# Substitutions in a minibinder against elongation factor P

Target, elongation factor P from the Bacteroidota/Chlorobiota group: MVTASDVKEGIVIRWEDRLARVTKVAHHTGSGQMSGFVALTLKDLRSGHISEVRLKPTDKVDTVNLEKRSMEFLYRDAEAFYFMDPESYEQYSIPRTLIGNIERFLKEGMPVTVELFEGEALSLQFPKTVTLTVTMTGPGIKDTQSSTMKPATLENGMEILVPQFIVTGDLVRVDVESGSYIERVTPHKA

Starting binder: SNEEEKKELKKIALKLYKKMLSLGLKAEYKEKEAKGEELSTEEEIEISEGFAEIYKAMLEAIRNQ

Modelled complex:
């Protein structure tokens, strides 16, 4: 149990007898005679339904820990993505709709962390960002005051919008959930 | 035990799936190369789905014994 003011993005809570991940936390301070509140955006782990709830900062929230297992992503079909537990050789599935934007970053054979509740596979613990190489983009406009983005193709086949200064061969960080460009990554050792 | 036996069968089923997929993809790559073509991601997925259906059937049979 934690208070709403202590809730962090990414935790799983029990809300109205459903398991949901907190995908966004917004703190709203009071104004005048209005009290402050915490707005939580929730994604139901089984239905994928997204909702928002408003809580007093002091309201208690029931947190849930999921079991994490390392598995191998084997194959996909129209219904689901299928994972094999290398300890038991048992197969688990997660509906395609719940995988969502992670799909573009999965390759058959890769290791993944699967999150389970009472033996049921519910979600993947997946990085929020990935670094990918730009394989194709046009020349750019050298006007640094331009806010215009340009299309680029990444090594996994994704097409995203990037700033004009990005060139073919650059490494870019991509937000997994939105599929959006975050920043150019320098390959030079930090 | 029966559970240990099922585990060994699941392991064999996985090995068969991976081998069949590898051989199937190799054959398709060779056929495409002979035509001056490339195997698309969509085509690889379709080939995988075919072998995955056989693998699912094997797992179902093992679970039901």
């Amino acid at each position: 149990m934690v208070t709403a003011s202590d809730v962090k993005e990414g935790i799983v809570i029990r809300w109205e007898d459903r398991l949901a991940r907190v995908t966004k936390v917004a703190h709203h301070t009071g104004s005048g005679q209005m009290s402050g509140f915490v707005a939580l955006t929730l994604k139901d782990l089984r239905s994928g339904h997204i909702s928002e709830v408003r809580l007093k900062p002091t309201d208690k929230v029931d947190t849930v820990n999921l079991e994490k297992r390392s598995m191998e992503f084997l194959y996909r079909d129209a219904e689901a993505f299928y994972f094999m537990d290398p300890e038991s050789y048992e197969q688990y599935s997660i509906p395609r709709t719940l995988i969502g934007n992670i799909e573009r970053f999965l390759k058959e054979g890769m290791p993944v962390t699967v999150e389970l509740f009472e033996g049921e596979a519910l979600s993947l613990q997946f990085p929020k960002t990935v670094t990918l190489t730009v394989t194709m983009t046009g020349p750019g406009i050298k006007d640094t005051q331009s806010s215009t983005m340009k299309p680029a193709t990444l090594e996994n086949g994704m097409e995203i919008l990037v700033p004009q200064f990005i060139v073919t061969g650059d490494l870019v960080r991509v937000d997994v959930e939105s599929g959006s460009y975050i920043e150019r990554v320098t390959p030079h050792k930090a | 035990s029966n559970e240990e036996e099922k585990k060994e069968l699941k392991k064999i089923a996985l090995k068969l799936y991976k081998k069949m997929l590898s051989l199937g993809l190799k054959a398709e790559y060779k056929e495409k190369e002979a035509k001056g073509e490339e195997l698309s991601t969509e085509e690889e997925i379709e080939i995988s789905e075919g072998f995955a259906e056989i693998y699912k059937a094997m797992l179902e049979a093992i679970r039901n014994q």

The site lay on target strands and adjoining loops. It combined hydrophobic and aromatic side chains (Leu74, Tyr75, Tyr82, Met84, Tyr89) with acidic ones (Glu72, Asp77, Glu87, Glu90). The 65-residue binder met it with two helices, using positions 7 to 18 of the first and 49 to 63 of the second. Every residue numbered above 65 belongs to the target.

All structures and binding effects came from prediction, so they are plausible estimates rather than measurements.

## Variant 1: K11E and E49D

Binder Lys11 rested against target Tyr89, and Glu49 against Asp77. Substituting both was predicted to be strongly deleterious, and no reliable complex emerged. Reversing a positive charge near an acidic surface may have contributed.

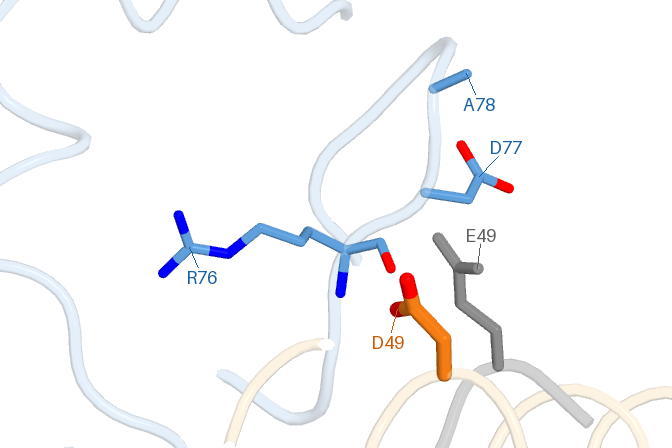
E49D beside target Arg76, Asp77 and Ala78, with the old side chain gray, the new one orange and target residues blue. In every panel, a dashed line is a polar contact in that particular model; the discussion ignores those that don't recur across predictions.

## Variant 2: K7M and L59H

Lys7 hydrogen-bonded to the target's Glu87 backbone and touched Ser88 and Tyr89, while Leu59 lay against Gln91. This pair was also predicted to be strongly deleterious. The binder's placement was too uncertain to show which substitution mattered.

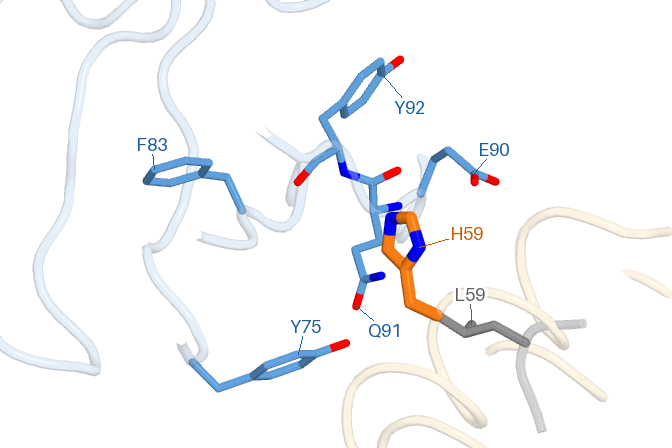
L59H overlaid on the earlier pose, near target Tyr75, Glu90 and Gln91.

## Variant 3: K10M and K11I

Both lysines touched target Tyr89, and Lys10 formed a salt bridge with Glu90. The predicted effect was severely deleterious, leaving no dependable pose. Hydrophobic side chains can imitate a lysine's carbon chain, but presumably could not replace its charge here.

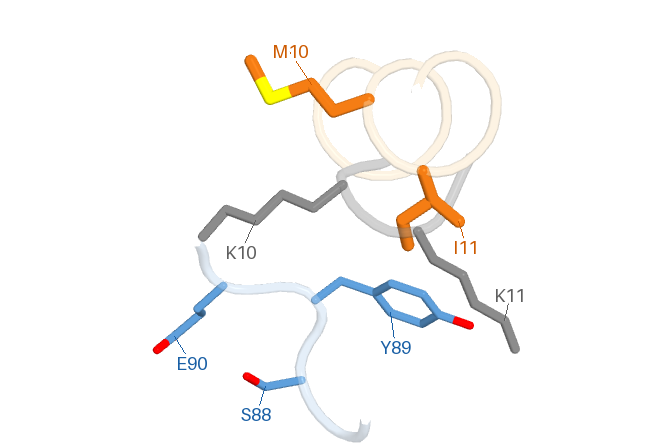
K10M and K11I with target Ser88, Tyr89 and Glu90.

## Variant 4: K11R and K18Q

Lys11 contacted target Tyr89, and Lys18 paired with Glu72. Their replacement was predicted to be highly deleterious, and the binder could not be placed reliably. Arginine retained a positive charge whereas glutamine did not, making loss of the Glu72 salt bridge one possible cause.

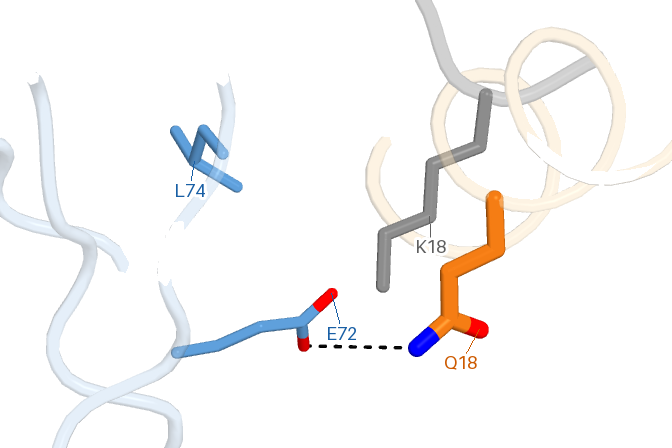
K18Q with target Glu72 and Leu74.

## Variant 5: K11Y and K56A

Lys11 lay on target Tyr89. Lys56 packed against Tyr75 and Tyr82, hydrogen-bonded to the latter and formed a salt bridge with Asp77. The substitutions were predicted to be strongly deleterious. No trustworthy pose remained, plausibly because alanine offered neither the reach nor the charge of Lys56.

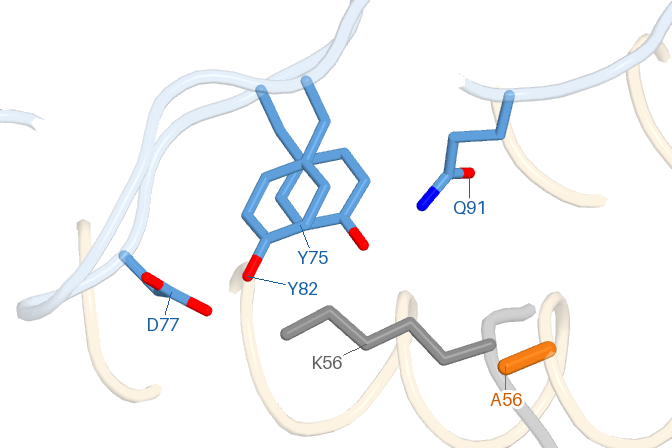
K56A with target Tyr75, Asp77, Tyr82 and Gln91.

## Variant 6: K7L and Y17D

Lys7 met target residues Glu87 to Tyr89, and Tyr17 leaned on Tyr75. A large deleterious effect was predicted, with no well-defined complex. Aspartate may have been costly because it exchanged an aromatic ring for a negative charge facing an acidic site.

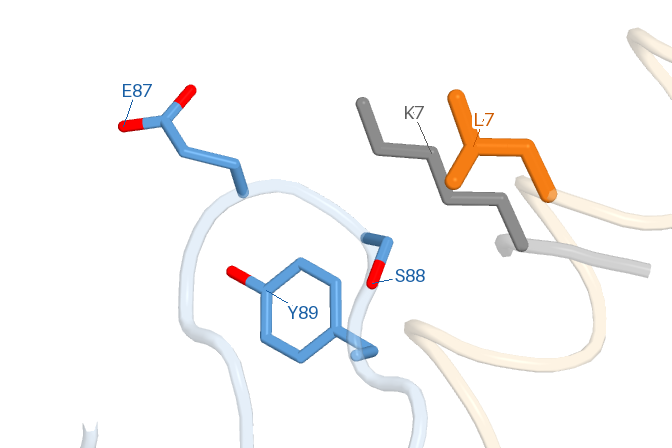
K7L overlaid on the earlier pose, near target Glu87, Ser88 and Tyr89.

## Variant 7: E49K and Y55F

Glu49 touched target Asp77, while Tyr55 covered Leu74 and Tyr75. Relative to the starting binder, still the best design so far, this variant was predicted to be deleterious. Phe55 kept both contacts and added Met84, and binder Ile45 reached Arg76, but Lys49 found no stable partner. Losing the Arg63 salt bridge to Glu90 and the Lys7 contact with Ser88 may have helped offset the gains.

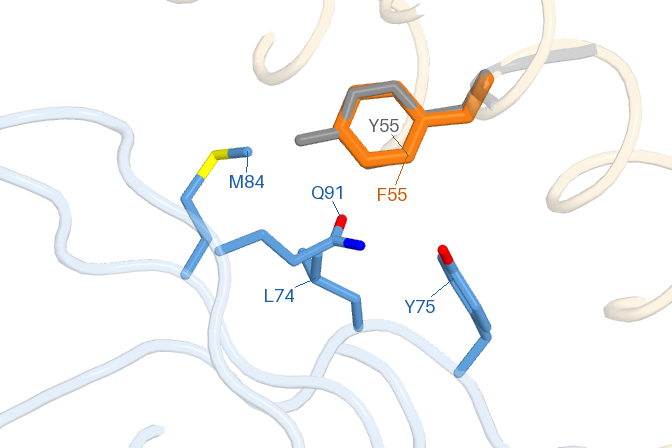
Y55F with target Leu74, Tyr75 and Met84, the earlier binder overlaid on the new pose.

## Variant 8: K10R and K30E

Lys10 touched target Tyr89 and paired with Glu90, whereas Lys30 had no consistent target contact. The pair was predicted to be beneficial, and both substitutions were carried forward.

Arg10 kept the lysine's interactions, packed against Glu90 and added a hydrogen bond to the Ser88 backbone. Its broad guanidinium group can engage several acceptors at once, a likely advantage, although an indirect contribution from Glu30 could not be excluded. Elsewhere, binder Glu3 approached the like-charged Glu90, Glu49 left Asp77, and Arg63 lost its salt bridge.

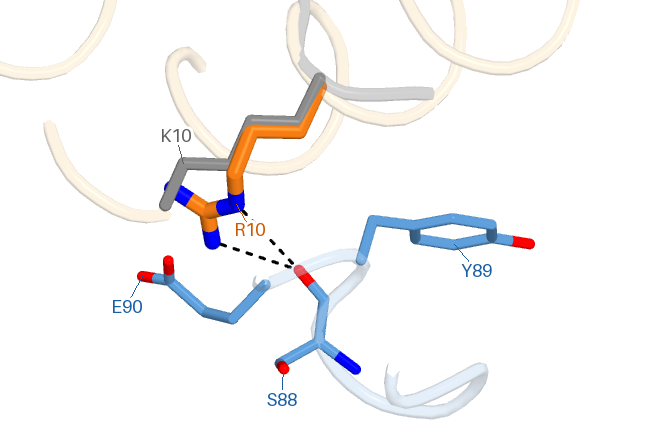
K10R with target Ser88, Tyr89 and Glu90.

## Variant 9: R10A and K56L

Arg10 and Lys56 each combined tyrosine packing with a salt bridge, to target Glu90 and Asp77 respectively. Replacing them was predicted to be severely deleterious. The pose became uncertain, probably because each helix had lost a charged anchor.

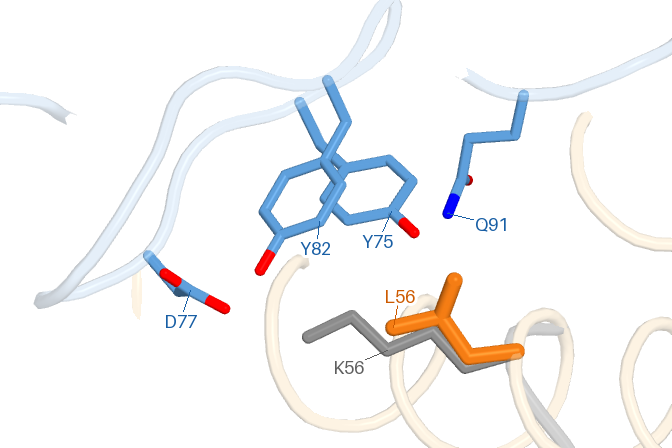
K56L overlaid on the earlier pose, near target Tyr75, Asp77 and Tyr82.

## Variant 10: K7A and L59T

Lys7 bonded to the target's Glu87 backbone, and Leu59 touched Gln91. Shortening both was predicted to be strongly deleterious and gave no reliable arrangement. The small, branched threonine may have covered Gln91 poorly.

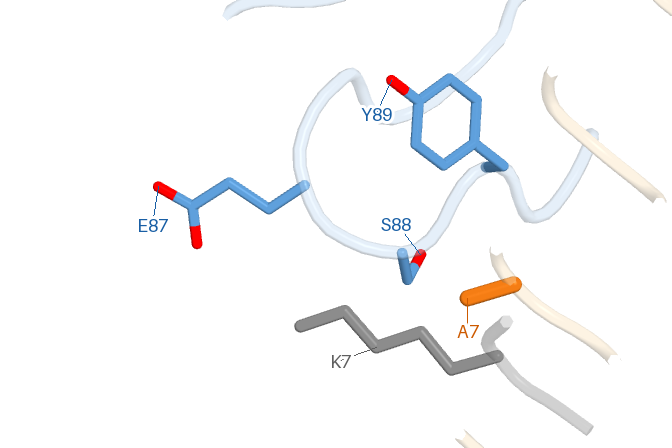
K7A with target Glu87, Ser88 and Tyr89.

## Variant 11: L14Y and S48R

Leu14 sat among target Leu74, Met84 and Tyr89, while Ser48 only grazed Tyr75. Predicted to be beneficial, this combination became the best design so far.

Tyr14 preserved the hydrophobic contacts and also packed against and hydrogen-bonded to Glu72. A ring tipped with a hydroxyl seemed well suited to a nonpolar patch with an acidic edge. Arg48 merely brushed Glu108, though its contribution was not tested separately, and Lys56 lost its hydrogen bond to Tyr82.

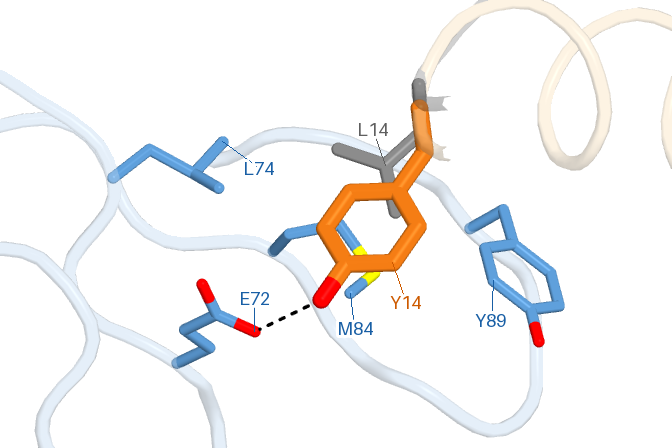
L14Y with target Glu72, Leu74, Met84 and Tyr89.

## Variant 12: Y17V and K18H

Tyr17 contacted target Tyr75, and Lys18 paired with Glu72. The predicted effect was highly deleterious. Neither replacement held a steady contact, and the binder shifted, losing the packing of Lys7 on Ser88, Tyr14 on Glu72 and Tyr55 on Tyr75. The original pair may therefore have helped position both helices.

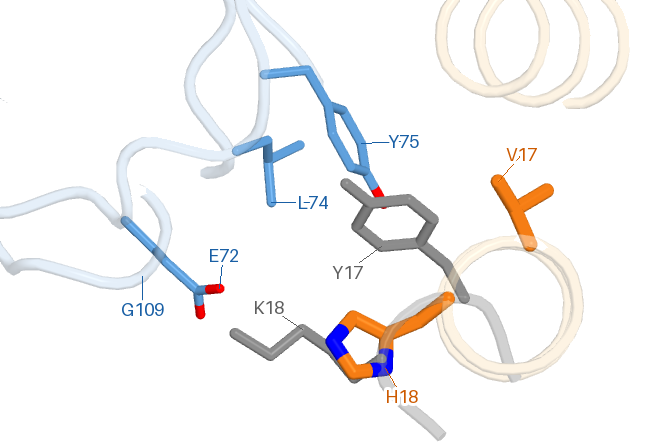
Y17V and K18H with target Glu72, Leu74, Tyr75 and Gly109.

## Variant 13: K11E and K18E

Lys11 rested on target Tyr89, and Lys18 formed the Glu72 salt bridge. Reversing both charges was predicted to be deleterious. Glu11 kept its packing and gained a hydrogen bond to Tyr89, but Glu18 had no partner and Tyr17 left Tyr75. The new bond apparently could not compensate for these losses.

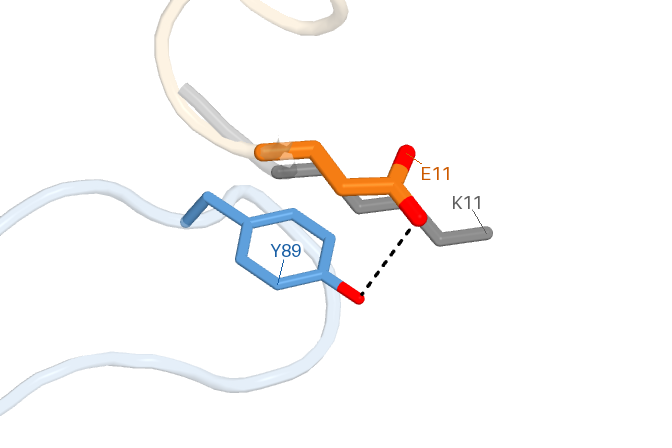
K11E with target Tyr89.

## Variant 14: A52G and L59Y

Ala52 lay against target Tyr75, and Leu59 against Gln91. Together the substitutions were predicted to be beneficial, and both were retained.

Tyr59 spanned Glu90 and Gln91, hydrogen-bonding to Glu90 and to the Gln91 backbone, while Gly52 scarcely reached Tyr75. Binder Tyr17 traded its Tyr75 packing for a hydrogen bond to the Leu74 backbone, and Lys56 regained its bond to Tyr82. The polar contacts of Tyr59 offered the simplest explanation, but glycine may also have let the helices settle differently.

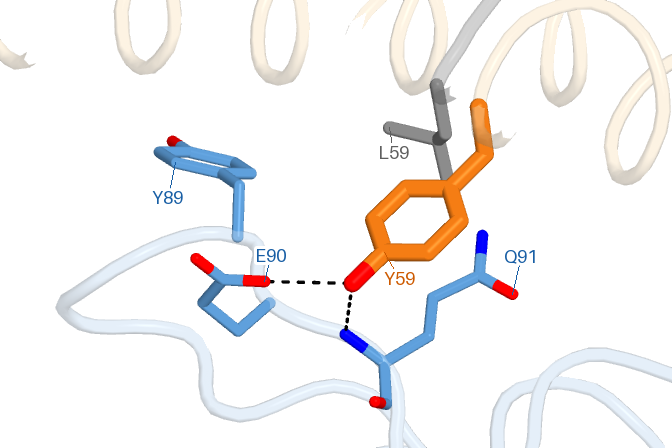
L59Y with target Tyr89, Glu90 and Gln91.

## Variant 15: R10K and Y59L

Arg10 and Tyr59 each engaged target Glu90 and nearby backbone. Restoring the starting residues was predicted to be deleterious. Lys10 kept the salt bridge and Leu59 touched Gln91, but both backbone hydrogen bonds vanished, as did that of Tyr17, and packing rearranged elsewhere. This supported the joint value of arginine and tyrosine without separating them.

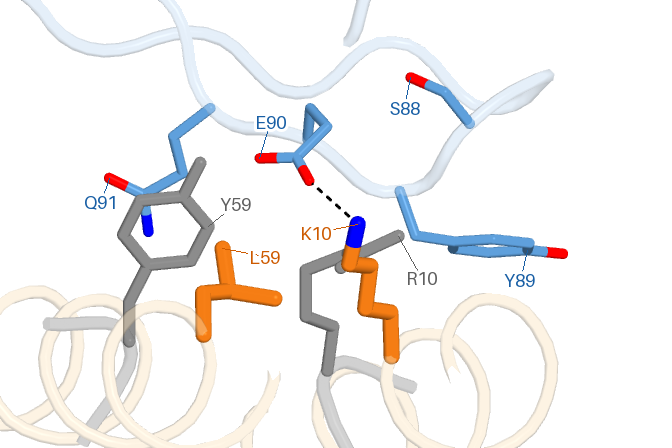
R10K and Y59L with target Ser88, Tyr89, Glu90 and Gln91.

## Variant 16: K7A and E44D

Lys7 contacted target Glu87, Ser88 and Tyr89, while Glu44 skimmed Lys107. The pair was predicted to be neutral and was not carried forward. Asp44 remained peripheral, and Ala7 made no lasting contact. Lys7 thus appeared dispensable here, which cast suspicion on L59T in variant 10, although that binder differed at other positions.

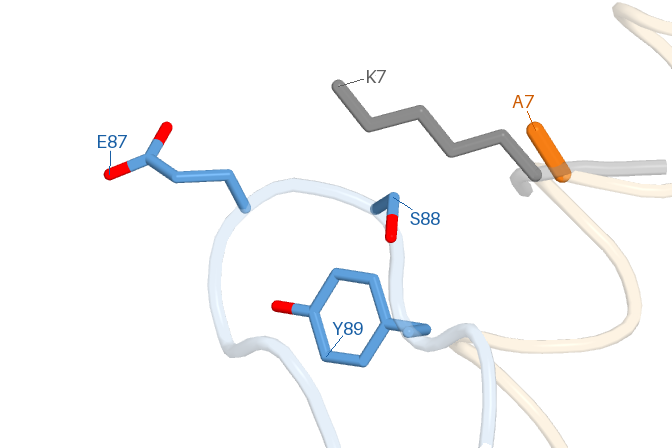
K7A beside target Glu87, Ser88 and Tyr89.

## Variant 17: R10I and E49Q

Arg10 engaged target Ser88, Tyr89 and Glu90, and Glu49 by now rested on Arg76. These substitutions were predicted to be strongly deleterious. Ile10 and Gln49 made only glancing contacts, and Tyr59 lost its packing on Glu90, although Arg63 recovered its salt bridge there. Loss of the arginine's polar network was the likeliest cause.

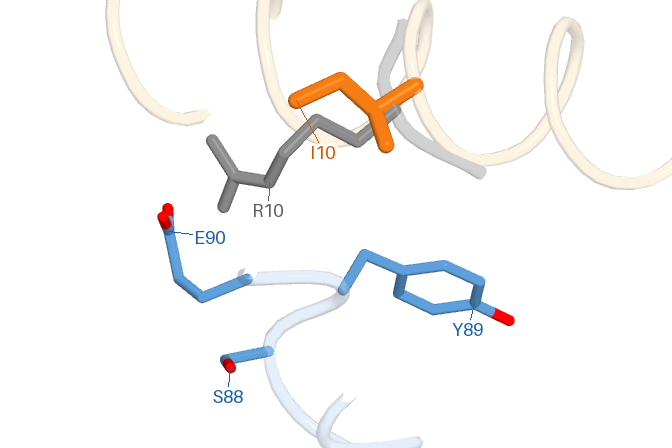
R10I with target Ser88, Tyr89 and Glu90.

## The final design and what the target favored

The best design overall was variant 14: SNEEEKKELRKIAYKLYKKMLSLGLKAEYEEKEAKGEELSTEEEIEIREGFGEIYKAMYEAIRNQ

It carried K10R, L14Y, K30E, S48R, A52G and L59Y, and was predicted to be far better than the start, with a confidently modelled interface. In this complex, binder Arg48 formed a salt bridge with target Glu108, while lying near the like-charged Lys107.

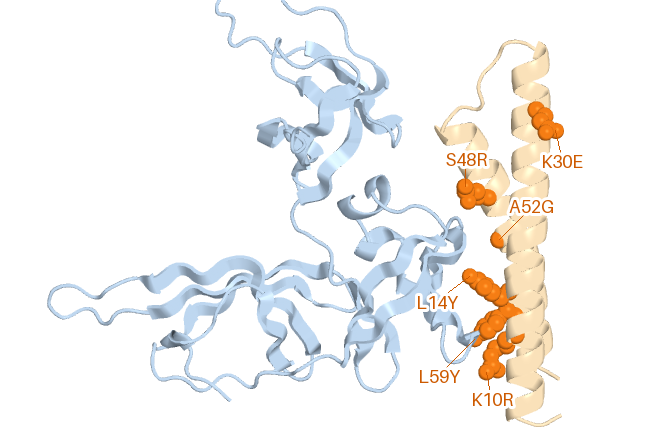
The final complex, with the target pale blue, the binder pale orange and substituted side chains as orange spheres.

The predictions favored side chains that packed against the target while also reaching an acid or a backbone group. On the binder's first helix, these were arginine at 10 and tyrosines at 14 and 17, supported by Lys11 on target Tyr89 and Lys18 opposite Glu72. On the second, they were lysine at 56 for Asp77 and the neighboring tyrosines, and tyrosine at 59 for Glu90 and Gln91, with Tyr55 covering Leu74 and Tyr75.

The predictions disfavored removing positive charge at 10, 18 or 56, shrinking Tyr17, and placing histidine or threonine at 59, whereas positions 7 and 44 tolerated change in the final design. Because every variant paired two substitutions, these preferences for individual positions remained inferences.